# Editing a minibinder against a GNAT acetyltransferase

The target is an actinomycete protein of the GNAT acetyltransferase family.

Target sequence: MRSAERQPTTGVRVVPWTGDQFGDRVDEAMAIYVAAMGYPEYTGAQRAVSARKHVAHEGFACRAALLPDDTLVGFAYGYTTAPGQWWHDLVRRALAREHNTEWLDDAFELSELHVLPEHQGAGLGREVLLSLAGSLAHRAVLLSTPDSDTRAFRMYRSLGFVDLARNYLFPGDARPFAVLGASLPLTTATAD

Starting minibinder, 64 residues: MKKTREEYIQILKELLEQNKDNESAADLYEALIERLDSSDDLDDDSIYELILDYAEKAEQPRRI

Folding the sequences together gives this model.
Amino acid sequence: MRSAERQPTTGVRVVPWTGDQFGDRVDEAMAIYVAAMGYPEYTGAQRAVSARKHVAHEGFACRAALLPDDTLVGFAYGYTTAPGQWWHDLVRRALAREHNTEWLDDAFELSELHVLPEHQGAGLGREVLLSLAGSLAHRAVLLSTPDSDTRAFRMYRSLGFVDLARNYLFPGDARPFAVLGASLPLTTATAD
Amino acid sequence: MKKTREEYIQILKELLEQNKDNESAADLYEALIERLDSSDDLDDDSIYELILDYAEKAEQPRRI
């Protein structure tokens, strides 16, 4: 009989960051994004511009994973999804084709969730997501992720995320994505 | 250099027609048209910034 106790990664603490705290370290966060996704290095600077704008969105919330020496090793952030945001407006069309647009009515968009590769595989990404989601009052959390059998996709499914759309091609990206959603609060309880 | 709201909507409608078979491009143009149609309070500078923002994001890799 195993308890629902969470095991943090050795020496890592997960803490809330304000928009100012995230903004002050956004370049560091985007280096994690580049490393975790395997993207070209120039994408970090492009993403940092967008991330600085996201800090001002209503409902911005962020979690940082820090080593004892304050080194950033993972992070997540999002904000309340609303009309006029790029992701919202495109995803609404994808969800409409699946008759799932009601999921956007009171939803948090999980915009970024990344862990440095050397700190992956020990549940830190799950811990960061659960910490962030546990602070939210929204009815749902939504995200988009590559539509393939990745560790991230399996993690979302294990937390109760369901498919709201599959095989969606965002403009400018040839990779198909799934749009996933979960009702809040997320459940982490196991029946054992 | 900046165009009016109506000029942008016309350009976007032409792009939409040219790209109806490309679902993701059509989604982008339709979203922009809808945003411009519903935003009577945006001035020309704000409209230009909105167009640039959407174009910039369409060229970035998707996150998570």

The target's site includes a helical stretch bearing W86, D89, L90, R92, R93 and R97, with helical S50 and K53 also contributing. Loops supply P83, G84, Q85 and the run from Y168 to G172. The starting binder meets this surface with helix 2, helix 3 and its C-terminal tail.

All structures and binding effects here are computed, and however plausible, none has been measured. Each variant is made from, and compared with, the parent sequence, meaning the best design so far. Edits always refer to the binder.

## Variant 1: L28A+K57N+Q60E

What follows from shortening a side chain on each of these helices and making the tail more acidic?

Result: Predicted affinity is lower, and the parent sequence stays. In the parent, L28 rests on the target's P171, K57 lies against its W86, and Q60 hydrogen-bonds to its R47 and S50. Shorter side chains may cover the proline and tryptophan less well, but the variant has no reliable pose to check this against.

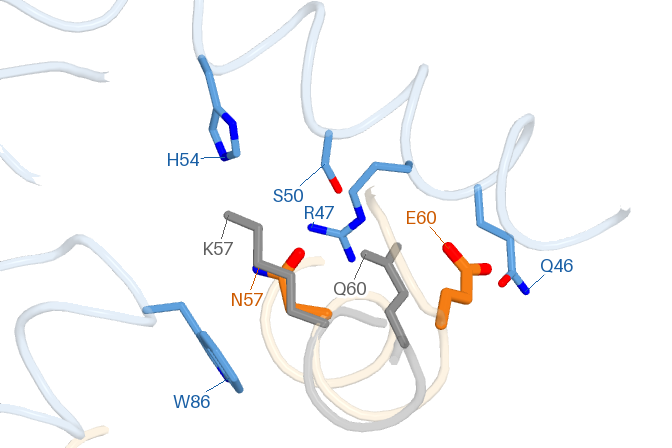
Q60E and K57N, overlaid on the parent's pose near target Q46, R47, S50 and W86, with old side chains gray, new ones orange and target residues blue. Only one of the repeated predictions is pictured each time, with dashes for its possible hydrogen bonds; the text follows the consensus of the predictions, so the two can differ.

## Variant 2: S24E+D27Y

What if helix 2 gains an acid at one position and trades an acid for an aromatic ring at another?

Result: Computed binding goes down, so neither edit is kept. The parent's S24 touches target L169 and P171, while its D27 forms a salt bridge with R97 and a hydrogen bond with Y168. The variant cannot be placed with confidence. Charge beside a nonpolar patch and loss of the salt bridge are both plausible costs.

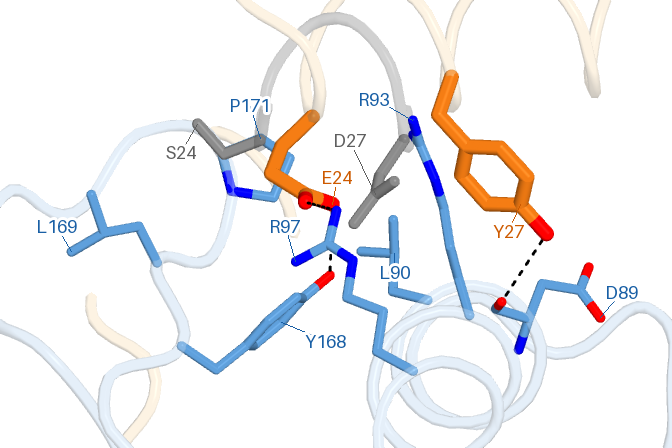
S24E and D27Y beside target R93, R97, Y168, L169 and P171.

## Variant 3: L28I+K57I+R62K

How do two isoleucines and a swap of basic residues fare?

Result: The combination is expected to reduce affinity and is dropped. Besides the packing at binder positions 28 and 57, it disturbs R62, which pairs with target D173 and lies against W86, F170 and F177. Lysine lacks arginine's flat guanidinium group, and isoleucine suits helices less than leucine does. With no dependable pose, either explanation is tentative.

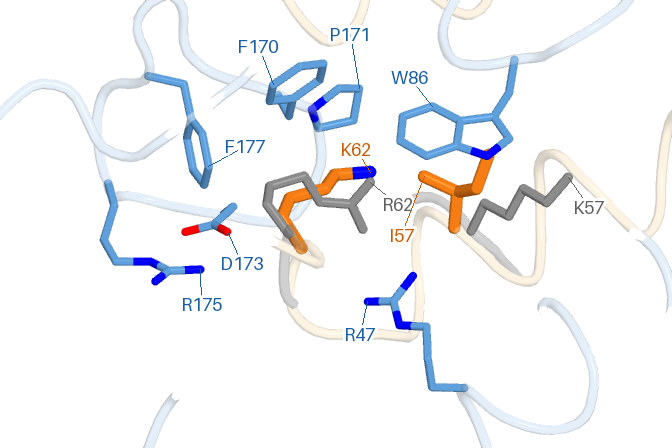
R62K and K57I among target W86, F170, P171, D173 and F177.

## Variant 4: A58S

What does adding a hydroxyl on helix 3 do?

Result: Predicted affinity increases, and A58S enters the parent sequence. Alanine only packs against the target's P171. Serine keeps that contact and adds a hydrogen bond to the target's W86, probably because it offers a polar partner with little extra bulk. The gain comes even though the binder's tail loses touch with target T43 and L113.

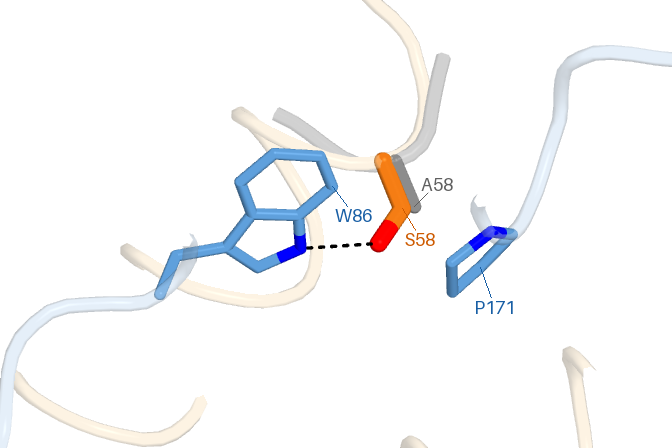
A58S with target W86 and P171.

## Variant 5: E30L+E34D+Y54V

What happens when one glutamate turns nonpolar, another shortens, and a tyrosine becomes valine?

Result: Predicted affinity is much lower, and the parent stands. Binder E30 pairs with target R93, and E34 with R92 and R93. Binder Y54 spreads over target G84, Q85 and W86 and hydrogen-bonds to D89. Aspartate has less reach than glutamate, and valine has neither a ring nor a hydroxyl. No trustworthy pose emerges, and the loss cannot be pinned on one edit.

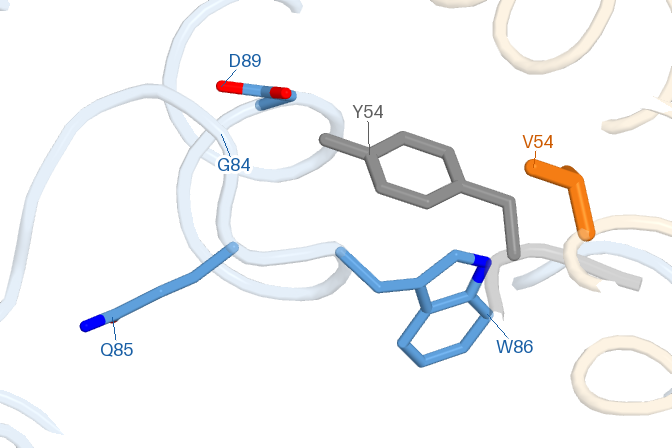
Y54V beside target G84, Q85, W86 and D89.

## Variant 6: R35T

How does a short, neutral side chain compare with arginine here on helix 2?

Result: This edit is expected to enhance affinity and is carried forward. Arginine merely lies against the target's G84, whereas threonine hydrogen-bonds to its D89. The new bond is a likely source of the gain, and removing a positive charge from the neighborhood of the target's arginines may also help.

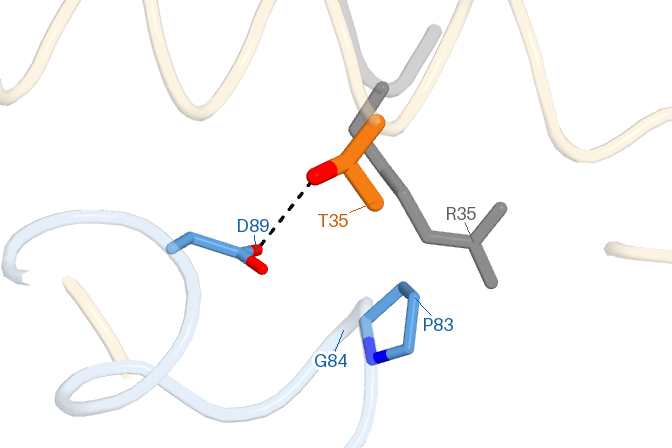
R35T near target P83, G84 and D89.

## Variant 7: S24V+L52K+K57N

What comes of a valine on helix 2, together with lysine and asparagine on helix 3?

Result: Computed binding goes up, and all three edits are kept. In this parent, S24 touches only the target's P171. Valine reaches L169 as well, a sensible match of nonpolar surfaces. Binder N57 still lies against target W86, and position 52 makes no lasting contact before or after. Elsewhere, binder E56 gains a salt bridge to target K53, while some packing on R93 and R97 is lost.

The credit cannot be divided, but K57N, also present in variant 1, is evidently tolerable in this setting.

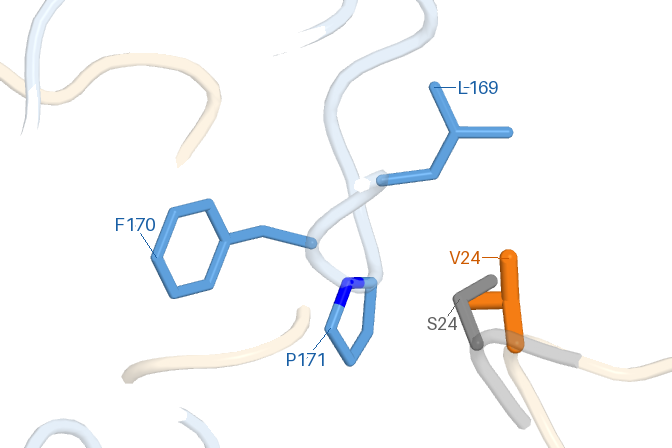
S24V against target L169, F170 and P171.

## Variant 8: Q60K+R62Y

How does the design respond to a lysine and a tyrosine in the tail?

Result: Predicted affinity decreases sharply, so the parent is retained. Binder Q60 hydrogen-bonds to target R47 and S50, and R62 now sits against Y39, near the like-charged R175. Lysine could be repelled by R47, and tyrosine may fit poorly, but the variant's placement is too uncertain to tell.

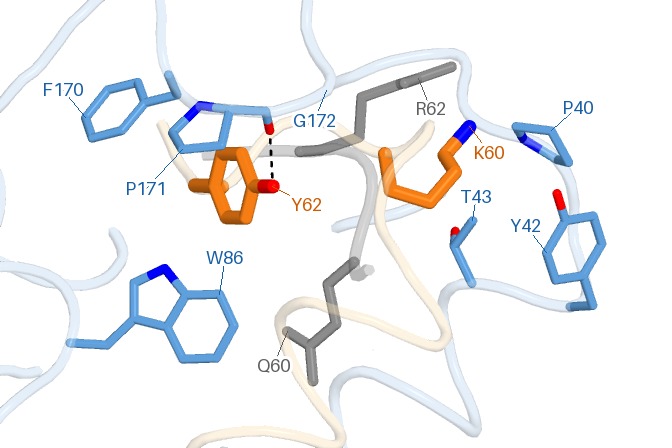
R62Y and Q60K with target Y42, T43, W86, F170 and P171.

## Variant 9: D27Q+L28F+L50V

What if an aspartate becomes an amide while one leucine grows and another shrinks?

Result: Computed binding goes down steeply, and the edits are discarded. The parent's D27 forms salt bridges with target R93 and R97, which neutral glutamine cannot make. Binder L28 and L50 rest on target P171 and G84, respectively, so resizing them may also spoil the fit. No reliable pose separates these effects. As in variant 2, the loss accompanies removal of the acid at position 27.

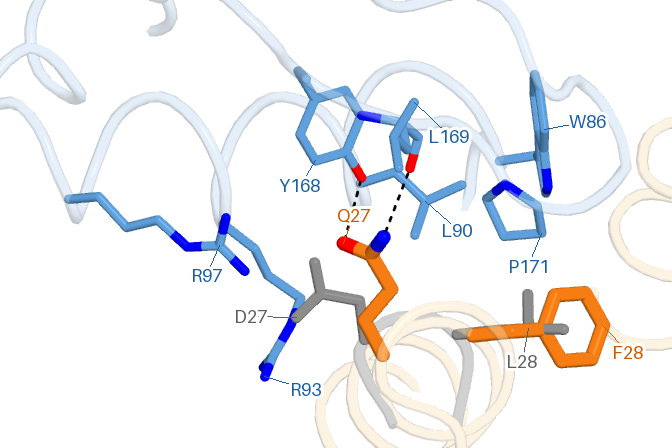
D27Q and L28F near target W86, R93, R97, Y168 and P171.

## Variant 10: E30R

What does reversing a charge on helix 2 do?

Result: Predicted affinity is about the same, and the parent sequence stays. Glutamate both packs on the target's R93 and forms a salt bridge with it. Arginine keeps the packing but puts like charges together, and binder E23 also loses its pairing with target R97. The lack of a penalty suggests that charge matters little at position 30.

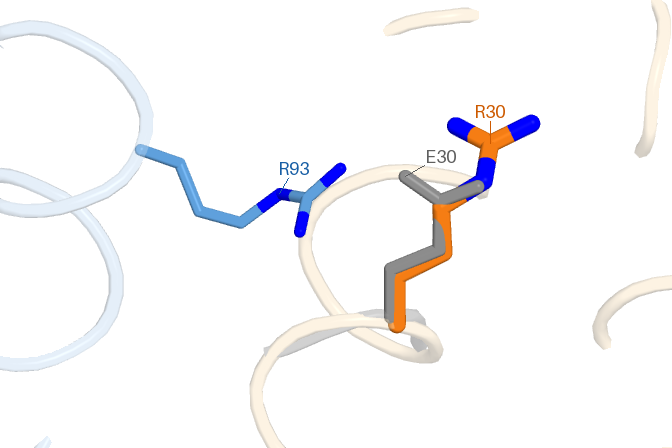
E30R beside target R93.

## Variant 11: E30L+D37E

How does leucine fare at that position, alongside a longer acid at 37?

Result: Predicted affinity is higher, and both edits join the parent sequence. Binder L30 gives up the salt bridge but still packs on target R93, whose side chain has a nonpolar stem. Position 37 has no persistent contact either way. The tail's contacts rearrange, and binder E23 again parts from target R97.

Glutamate, arginine and leucine all pack on R93, so packing appears to be position 30's main role, though E30L is not isolated here. This also shifts suspicion in variant 5 toward E34D or Y54V.

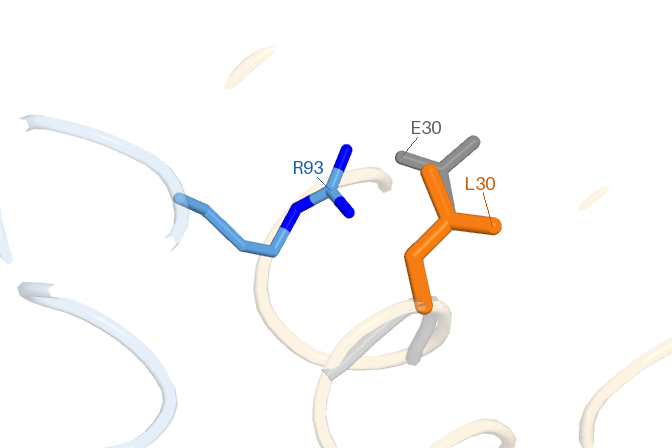
E30L beside target R93.

## Variant 12: S46E+Y54H+R63E

What is the effect of two new glutamates and a smaller aromatic ring?

Result: Predicted affinity increases, making this the parent sequence. Binder H54 preserves tyrosine's hydrogen bond to target D89 and its packing on W86 and D89, and also reaches G84 and Q85. A compact polar ring seems to suit this spot. Binder R63 lies against target Y33, whereas E63 only grazes that area, and position 46 makes no sustained contact.

Elsewhere, binder A31 settles against target R92 and R93, E23 regains R97, and L28 leaves P171. The gain belongs to the edits as a group.

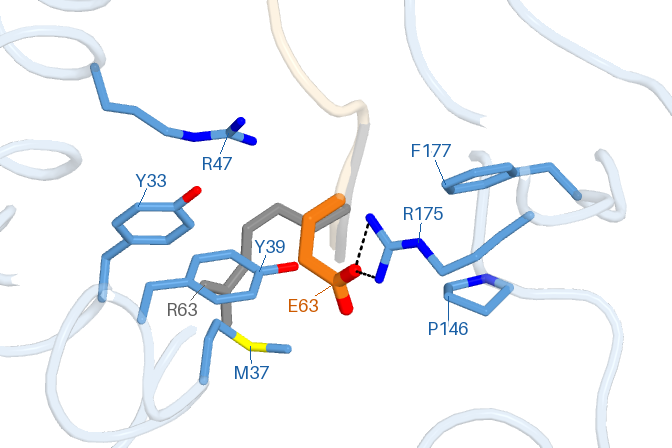
R63E near target Y33, M37, Y39 and R175.

## Variant 13: K2R+E23A+E59G

What happens when two glutamates are cut back and an N-terminal lysine becomes arginine?

Result: These edits are expected to reduce affinity greatly, and none is kept. Of the three binder residues, only E23 has a stable contact, its salt bridge to target R97. Alanine cannot make it, yet variants 10 and 11 lose that bridge without a net penalty. Glycine might also loosen the backbone after helix 3. Without a credible pose, the cause remains open.

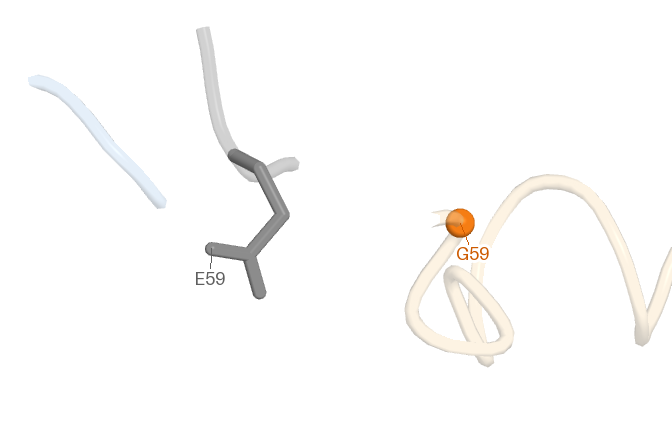
E59G overlaid on the parent's pose, with no target residue close enough to be drawn.

## Variant 14: L42M+L50I+Q60I

What do two conservative swaps and a nonpolar tail residue bring?

Result: Computed binding goes up, and the edits are carried forward. Binder I50 packs on target G84 as leucine does. Position 42 has no regular contact in either form, and I60 loses glutamine's faint contact with target S50, P171 and G172. These contacts do not explain the gain.

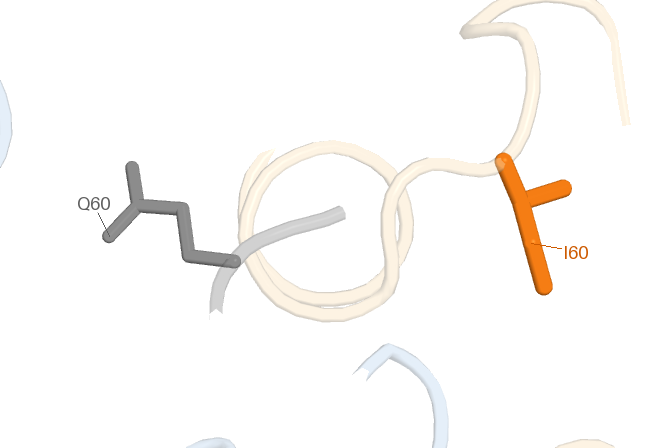
Q60I, with the parent overlaid on the variant's pose and no target residue close enough to be drawn.

## Variant 15: E23K+V24A+T35Q

How does helix 2 respond to a charge reversal, a smaller nonpolar residue and a longer polar one?

Result: Predicted affinity is far lower, leaving the parent in place. Binder E23 pairs with target R97, V24 covers L169 and P171, and T35 hydrogen-bonds to D89 and R92. None of the replacements holds a contact. The binder shifts: its D27 leaves target R93 and R97, while its Y8, I11 and L12 meet P171, R93 and W86, respectively. Together, the original residues appear to hold helix 2 in position.

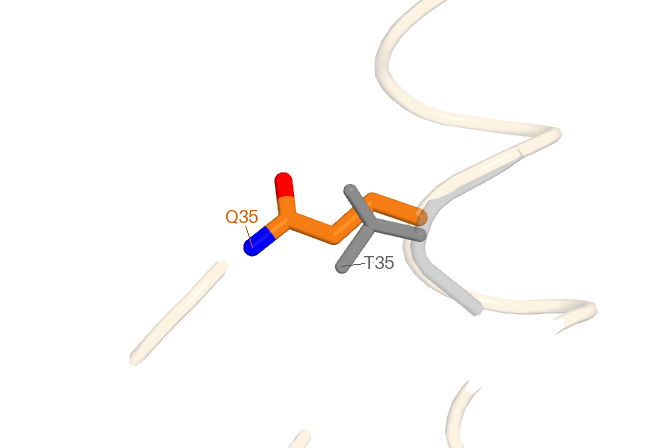
T35Q, with the parent overlaid on the variant's pose and no target residue close enough to be drawn.

## Variant 16: E34Q

What does replacing an acid with an amide of similar size do?

Result: Predicted affinity decreases markedly, and the edit is not kept. Binder E34 forms salt bridges with target R92 and R93, while glutamine only brushes them. Binder A31 also loses its backbone hydrogen bond to R92, and D27 its packing on R93. Because this single edit largely preserves shape, the negative charge is very likely what matters.

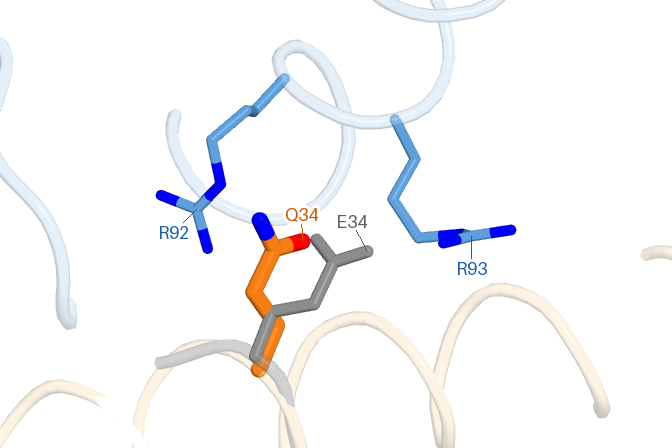
E34Q beside target R92 and R93.

## The final design

The best design is variant 14. Its predicted affinity is far higher than that of the starting binder, and its interface is modelled with confidence.

Final sequence: MKKTREEYIQILKELLEQNKDNEVAADLYLALIETLESSDDMDDDEIYEIIKDHAENSEIPREI

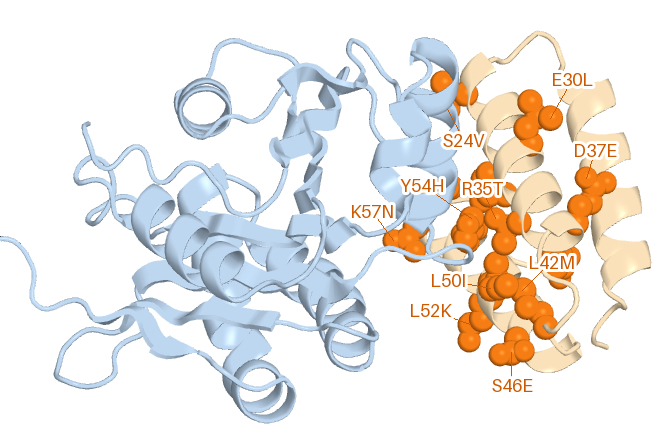
The final complex, with the target pale blue, the binder pale orange and side chains that differ from the start as orange spheres.

## What this target wants from a binder

The predictions favor acids on helix 2 facing the target's arginines. The clearest case is binder E34, against R92 and R93. Binder D27 and E23 extend the pairing to R97, although their support comes from combined edits. Position 30 needs no charge, and leucine packing on R93 suits it.

Small hydroxyl side chains have direct support from single edits: binder T35 for target D89, and S58 for W86. Around them, the favored design places nonpolar V24 on target L169 and P171, I50 on G84, N57 on W86, and the polar ring of H54 against G84 through W86 and D89. Binder D53 and E56 complement target K53. The tail keeps no firm contact in the final model, although some variants that edit it lose predicted affinity.

Above all, the predictions argue against neutralizing binder E34. They also caution, less directly, against removing the acids at 23 and 27, putting a charge at 24, lengthening T35, or giving up the ring at 54.